Scientist: What surface does this nanobody cover on its target, the Dictyostelium discoideum PH domain-containing protein DDB_G0287875?

The target sequence: SKGKSGWLLRKRPGRYDKLYSVSKADKYLRLYENEDTDNDPLYELSLENSIIELKQDLHLQLTLGNSERYIFTHESESEIVSWAQELQATMN

The starting binder: AVQLQASGGGFVQPGGSLRLSCAASGFTFMWYEMGWFRQAPGKEREFVSDIDTNGRDIQYADSVKGRFTISRDNSKNTVYLQMNSLRAEDTATYYCARYEWKDDAWDIWGQGTQVTVSS

Here is the predicted structure of the unmutated complex.
Amino acid sequence: SKGKSGWLLRKRPGRYDKLYSVSKADKYLRLYENEDTDNDPLYELSLENSIIELKQDLHLQLTLGNSERYIFTHESESEIVSWAQELQATMN
Amino acid sequence: AVQLQASGGGFVQPGGSLRLSCAASGFTFMWYEMGWFRQAPGKEREFVSDIDTNGRDIQYADSVKGRFTISRDNSKNTVYLQMNSLRAEDTATYYCARYEWKDDAWDIWGQGTQVTVSS
Repeated sequence: SKGKSGWLLRKRPGRYDKLYSVSKADKYLRLYENEDTDNDPLYELSLENSIIELKQDLHLQLTLGNSERYIFTHESESEIVSWAQELQATMN
Repeated sequence: AVQLQASGGGFVQPGGSLRLSCAASGFTFMWYEMGWFRQAPGKEREFVSDIDTNGRDIQYADSVKGRFTISRDNSKNTVYLQMNSLRAEDTATYYCARYEWKDDAWDIWGQGTQVTVSS
């Protein structure tokens, strides 16, 4: 896999947080405050033993191996579908 | 049954501290973001704090920032609220709640625990 980078919206109570998201072959999803990925990510999420589900209203549910759960979406339907496909391919 | 049980309230003098606990049962606790709210007599319920599933993204109401600390222990299915430097205006019933993202709503509520701050 070539990986994927781009903005995702993370669902929180009453809001969405915009996070610059980077997936690489090392099976981590890294979430950054902005596009300056030389800074430390806000989150490093191990995709090992995770589950990726595309839910109603094009929300992507990521359940990690440690059972932590993250909900993402995007304004573009094609982009969130592409993210779901990329993350699934990375775990395979 | 899905339940949240808040405890740890009591009577305390101004400047004192209390630690509230909220034990969850009947659902997979670590999948859910959790929050604390409070309601004083004659007032509307107000937000106090929330915490995401891994404890890294935390929000506080301005009125409690620097004095209250939310935390969670996923191995014990429990969320906590450490309340320091308590003031008379913190007197309220404190409720914990579970966040359901599909409805963007707090869908399960504890029955509350009373905190009274008075000299």

Colleague: Mostly strands, including a basic stretch from R10 to R15 with a short loop in it, and a patch from S67 to I71. Numbering is sequential along each chain, not by an antibody scheme. All structures and outcomes here are computed, not measured.

Scientist: Is M30K with W101L harmful or helpful to the binder?

Colleague: Very harmful, the prediction suggests. Originally, M30 in CDR1 rests on the target's S67, and W101 in CDR3 on its K55, H59 and I71. The variant cannot be placed reliably. Leucine may cover too little, or lysine may suit a basic target poorly. The start remains the working design.

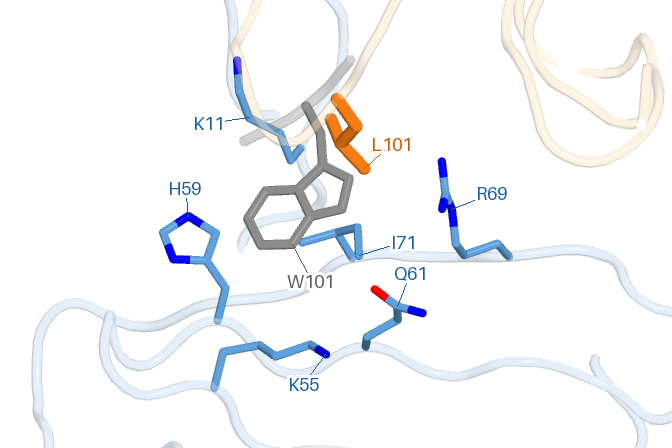
W101L near target K55, H59 and I71, with the old side chain gray, the new one orange and target residues blue. Dashes in these pictures mark polar contacts in a single prediction; the text goes by what most predictions agree on, which may be fewer bonds.

Scientist: Is the R56K, Y99D variant likely to gain or lose affinity?

Colleague: It is predicted to lose a great deal. R56 in CDR2 lies against the target's Y43, and Y99 in CDR3 against its R12 and P13. No dependable complex emerges after the substitutions. Losing the aromatic ring is a plausible cause, but neither change is isolated.

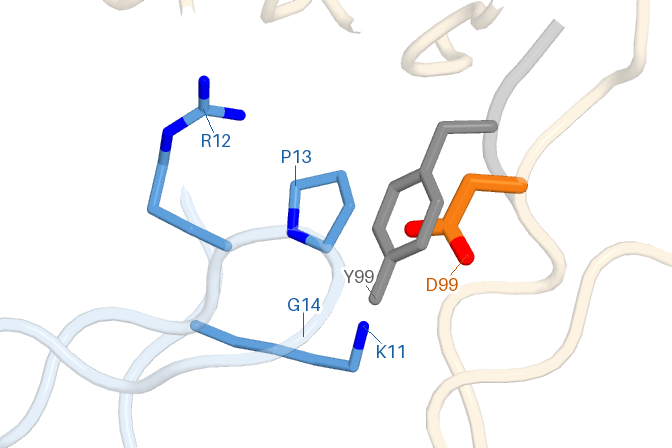
Y99D beside target K11, R12, P13 and G14.

Scientist: Would M30G with D104Q make a stronger or weaker candidate?

Colleague: Far weaker, as modelled, with no clear binding position. D104 in CDR3 makes a salt bridge to the target's K11 and a hydrogen bond to its G14 backbone. Glutamine lacks that charge, while glycine removes the side chain touching target S67. Either loss could matter.

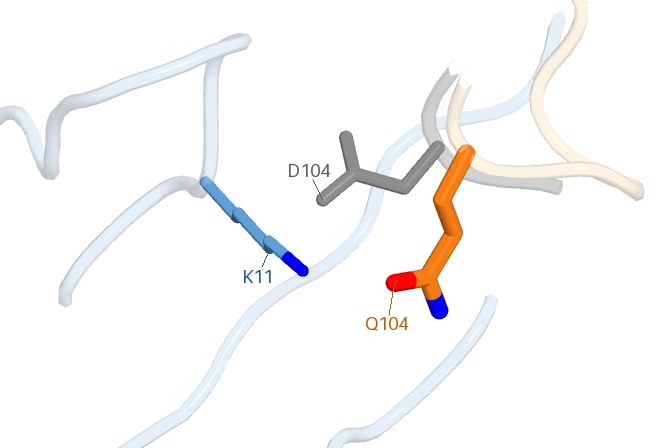
D104Q near target K11, with the old binder overlaid on the new pose.

Scientist: Does M30S with Q59D hurt or help?

Colleague: It helps predicted binding, and this becomes the working design. S30 still touches the target's S67 and adds a hydrogen bond to its backbone. In CDR2, D59 turns simple contact with target R15 into a salt bridge. Both look useful, though their shares are unknown.

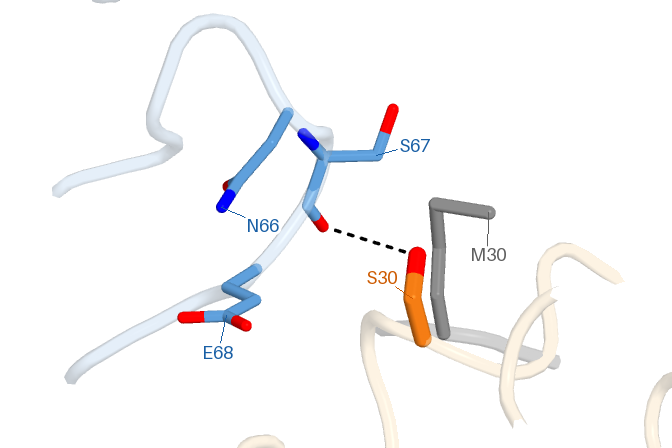
M30S beside target N66, S67 and E68.

Scientist: Should E33R gain or lose affinity?

Colleague: A large loss is expected. E33 in CDR1 forms salt bridges with the target's R10 and R12, whereas the arginine variant has no trustworthy placement. A long, positive side chain probably repels or crowds those arginines.

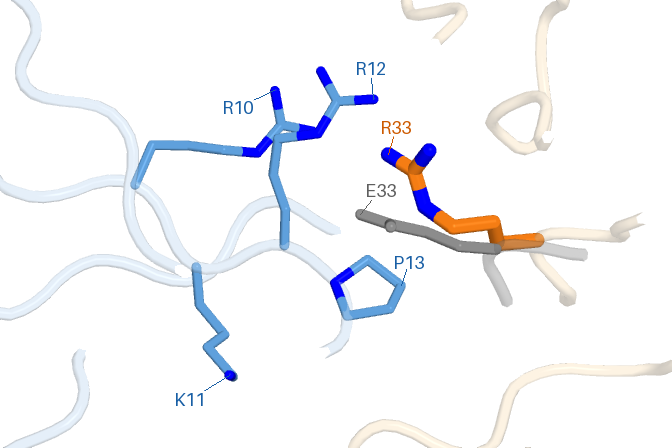
E33R with target R10, K11, R12 and P13.

Scientist: Would E33W with I51D be stronger or weaker?

Colleague: Much weaker, by prediction. W33 lies on the target's R12 and P13 but gives up both salt bridges. I51 in CDR2 only grazes R12, and D51 has no consistent partner. The binder's D50 also loses its bridge to R12, and S30 and W31 stop packing against target S67. New bonds to target E68 and R69 apparently cannot compensate.

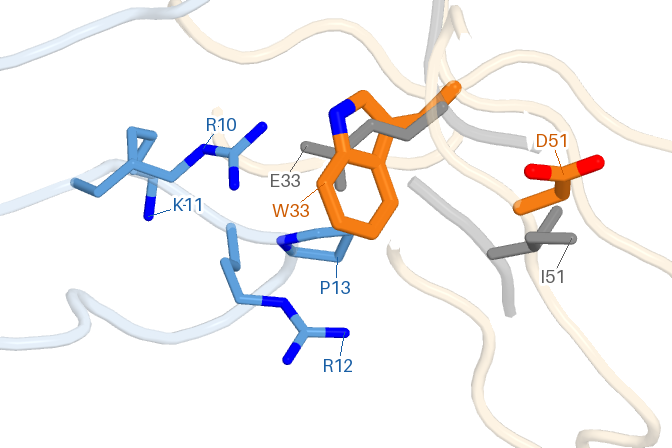
E33W and I51D with target R10, K11, R12 and P13.

Scientist: Is E33Q with T53V harmful or helpful?

Colleague: Helpful in the model, so both carry forward. Q33 trades the salt bridges for hydrogen bonds to the target's R12 and K11 backbone. In CDR2, T53's hydrogen bond to the target's R69 backbone gives way to valine nestling against target E68 and Y70. Elsewhere, binder W31 gains a backbone hydrogen bond to R69, while some contacts go, including binder D57's bridge to target R15. Position 33 seems not to require a charge, though either substitution could drive the gain.

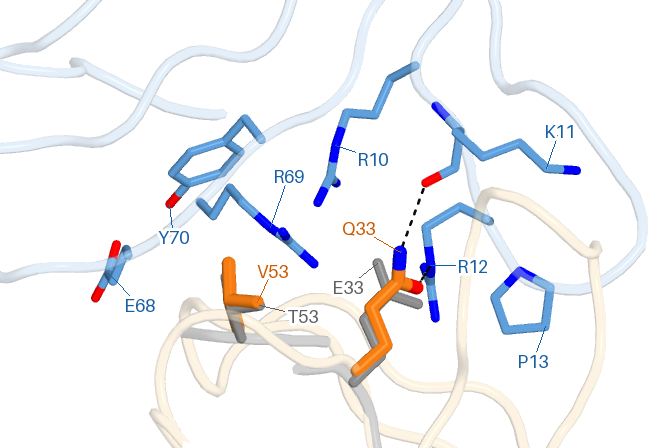
E33Q and T53V with target R10 to P13 and E68 to Y70.

Scientist: Is W101Y likely to gain or lose affinity?

Colleague: Likely neither; predicted affinity holds, and the working design keeps W101. Tryptophan here touches the target's H59 and I71. Tyrosine keeps I71, leans on target R69 and hydrogen-bonds to target Q61. The binder also loses W31's backbone bond to R69 and gains one from D57 to target R12. It looks like an even trade between aromatic rings.

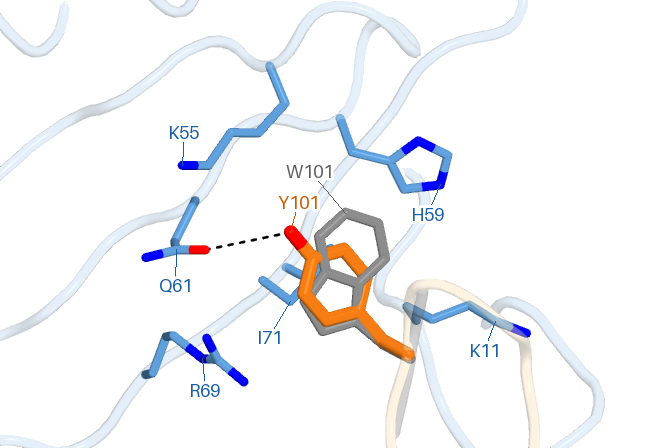
W101Y among target H59, Q61, R69 and I71.

Scientist: Would K102H make a stronger or weaker candidate?

Colleague: Slightly stronger, as computed, and it is kept. K102 in CDR3 has no lasting contact, and histidine just brushes the target's D57. The binder's own D57 gains a backbone hydrogen bond to target R12, while W31 loses its bond to target R69. These contacts do not clearly explain the gain.

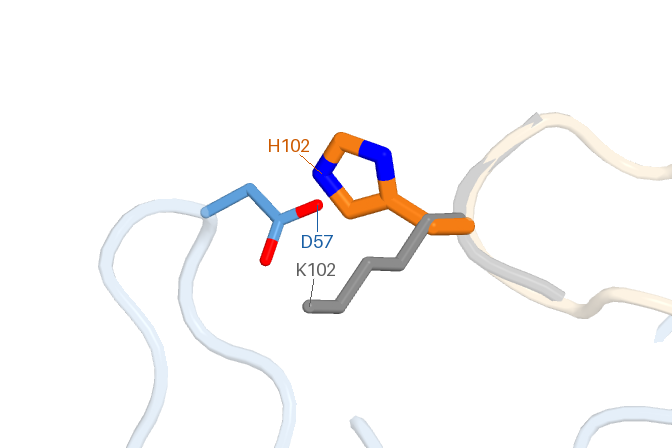
K102H beside target D57.

Scientist: Does I51E with W106I hurt or help?

Colleague: It badly hurts predicted binding, leaving the complex uncertain. I51 hardly reaches the target's R12, while W106 in CDR3 sits on its P13. Isoleucine may fit proline less well than a flat ring does, or a charge at 51 may disturb the binder itself.

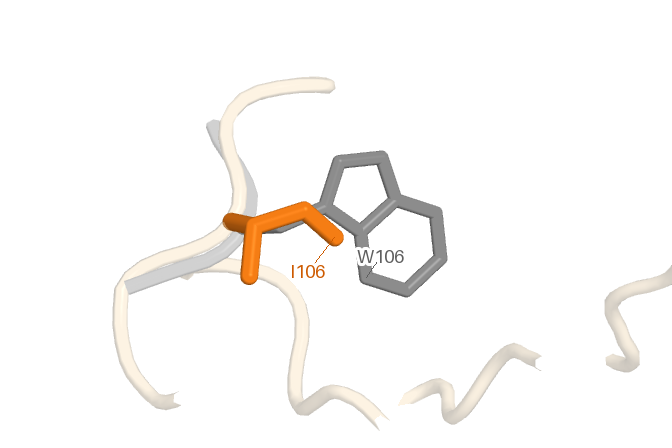
W106I, with the old binder overlaid on the new pose and no target residue close enough to draw.

Scientist: Should N54S with W106F gain or lose affinity?

Colleague: A gain is predicted, and both join the working design. N54 in CDR2 presses on the target's Y43, while the smaller serine only skims its Y43, E68 and Y70. F106 keeps a ring on target P13. Binder D52 regains packing against target R10, although binder Q33, D57 and Y99 each lose a contact. The source of the benefit is unclear.

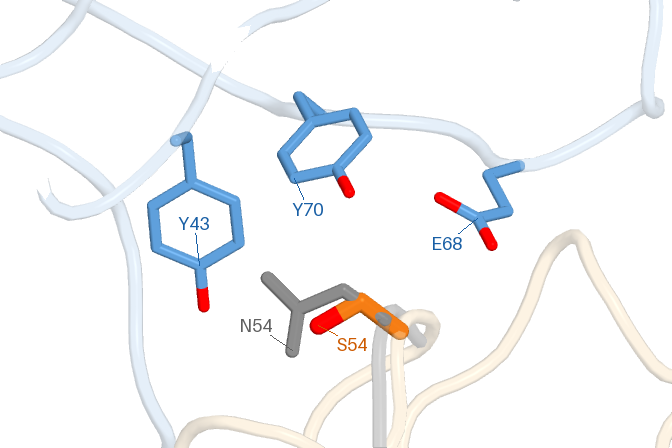
N54S near target Y43, E68 and Y70.

Scientist: Would W31D be stronger or weaker?

Colleague: Weaker, the model suggests. W31 in CDR1 spans the target's S67 and R69. Aspartate gains a salt bridge to R69 but leaves S67, and binder W101 loses touch with target K55. Despite some new contacts elsewhere, broad packing seems worth more here than a matching charge.

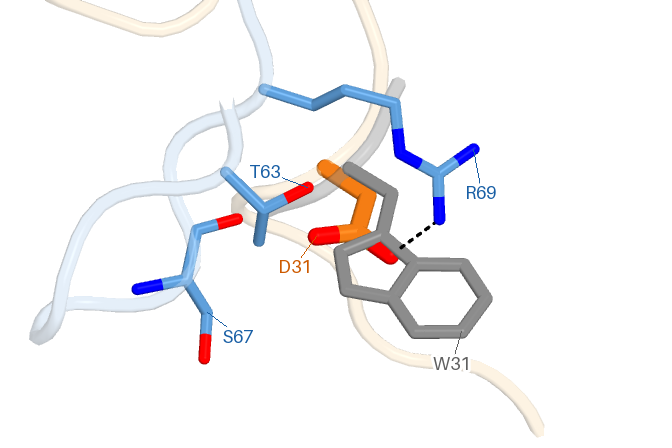
W31D with target T63, S67 and R69.

Scientist: Is D52W harmful or helpful?

Colleague: Very harmful, by prediction. D52 in CDR2 tucks against the target's R10 and R12, forming a salt bridge to R10 and a hydrogen bond to target Y43. With tryptophan, no convincing arrangement appears, probably because a bulky, neutral ring cannot fill that compact, charged role.

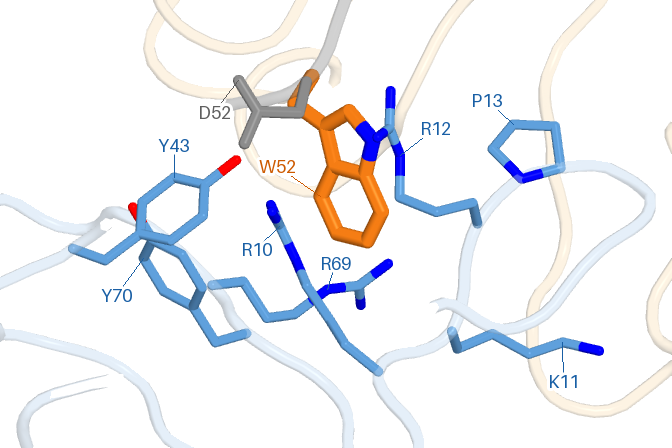
D52W among target R10, R12, Y43 and Y70.

Scientist: Is S30K likely to gain or lose affinity?

Colleague: It is expected to lose heavily. S30 touches the target's S67, and the lysine variant has no reliable placement. Since methionine is tolerated here, charge is a likelier problem than length. Lysine may therefore also contribute to the M30K, W101L result.

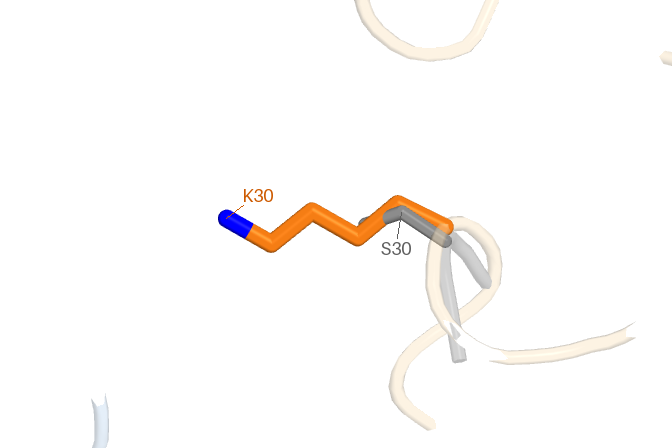
S30K, with the old binder overlaid on the new pose and no target residue near enough to show.

Scientist: Which design ranks best overall?

Colleague: The one carrying M30S, E33Q, T53V, N54S, Q59D, K102H and W106F. It ranks far above the start, with a confidently predicted interface.

Its sequence: AVQLQASGGGFVQPGGSLRLSCAASGFTFSWYQMGWFRQAPGKEREFVSDIDVSGRDIDYADSVKGRFTISRDNSKNTVYLQMNSLRAEDTATYYCARYEWHDDAFDIWGQGTQVTVSS

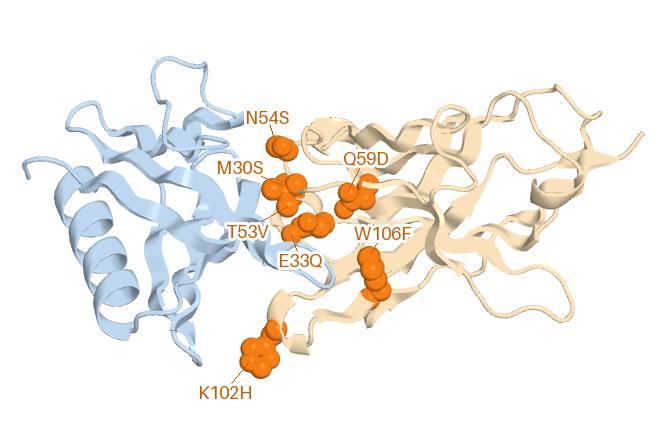
The final complex, with the target pale blue, the binder pale orange and side chains that differ from the start as orange spheres.

Scientist: So what does this target want from a binder?

Colleague: The predictions favor acidic side chains facing its basic stretch: binder D50, D52, D57 and D59 around target R10, R12 and R15, and binder D104 at target K11. Neutral, hydrogen-bonding glutamine serves at 33.

They also favor aromatic rings on the binder: W31 over target S67 and R69, Y99 and F106 around target P13, and tryptophan or tyrosine at 101 against target I71. The binder's small S30, V53 and S54 suit the patch from target S67 to Y70, though each is supported only as part of a pair.

They disfavor lysine at 30, aspartate at 31, arginine at 33 and tryptophan at 52. Acids at 51, removing the charge at 104, and losing the rings at 99, 101 or 106 also look risky, on the less certain evidence of paired substitutions.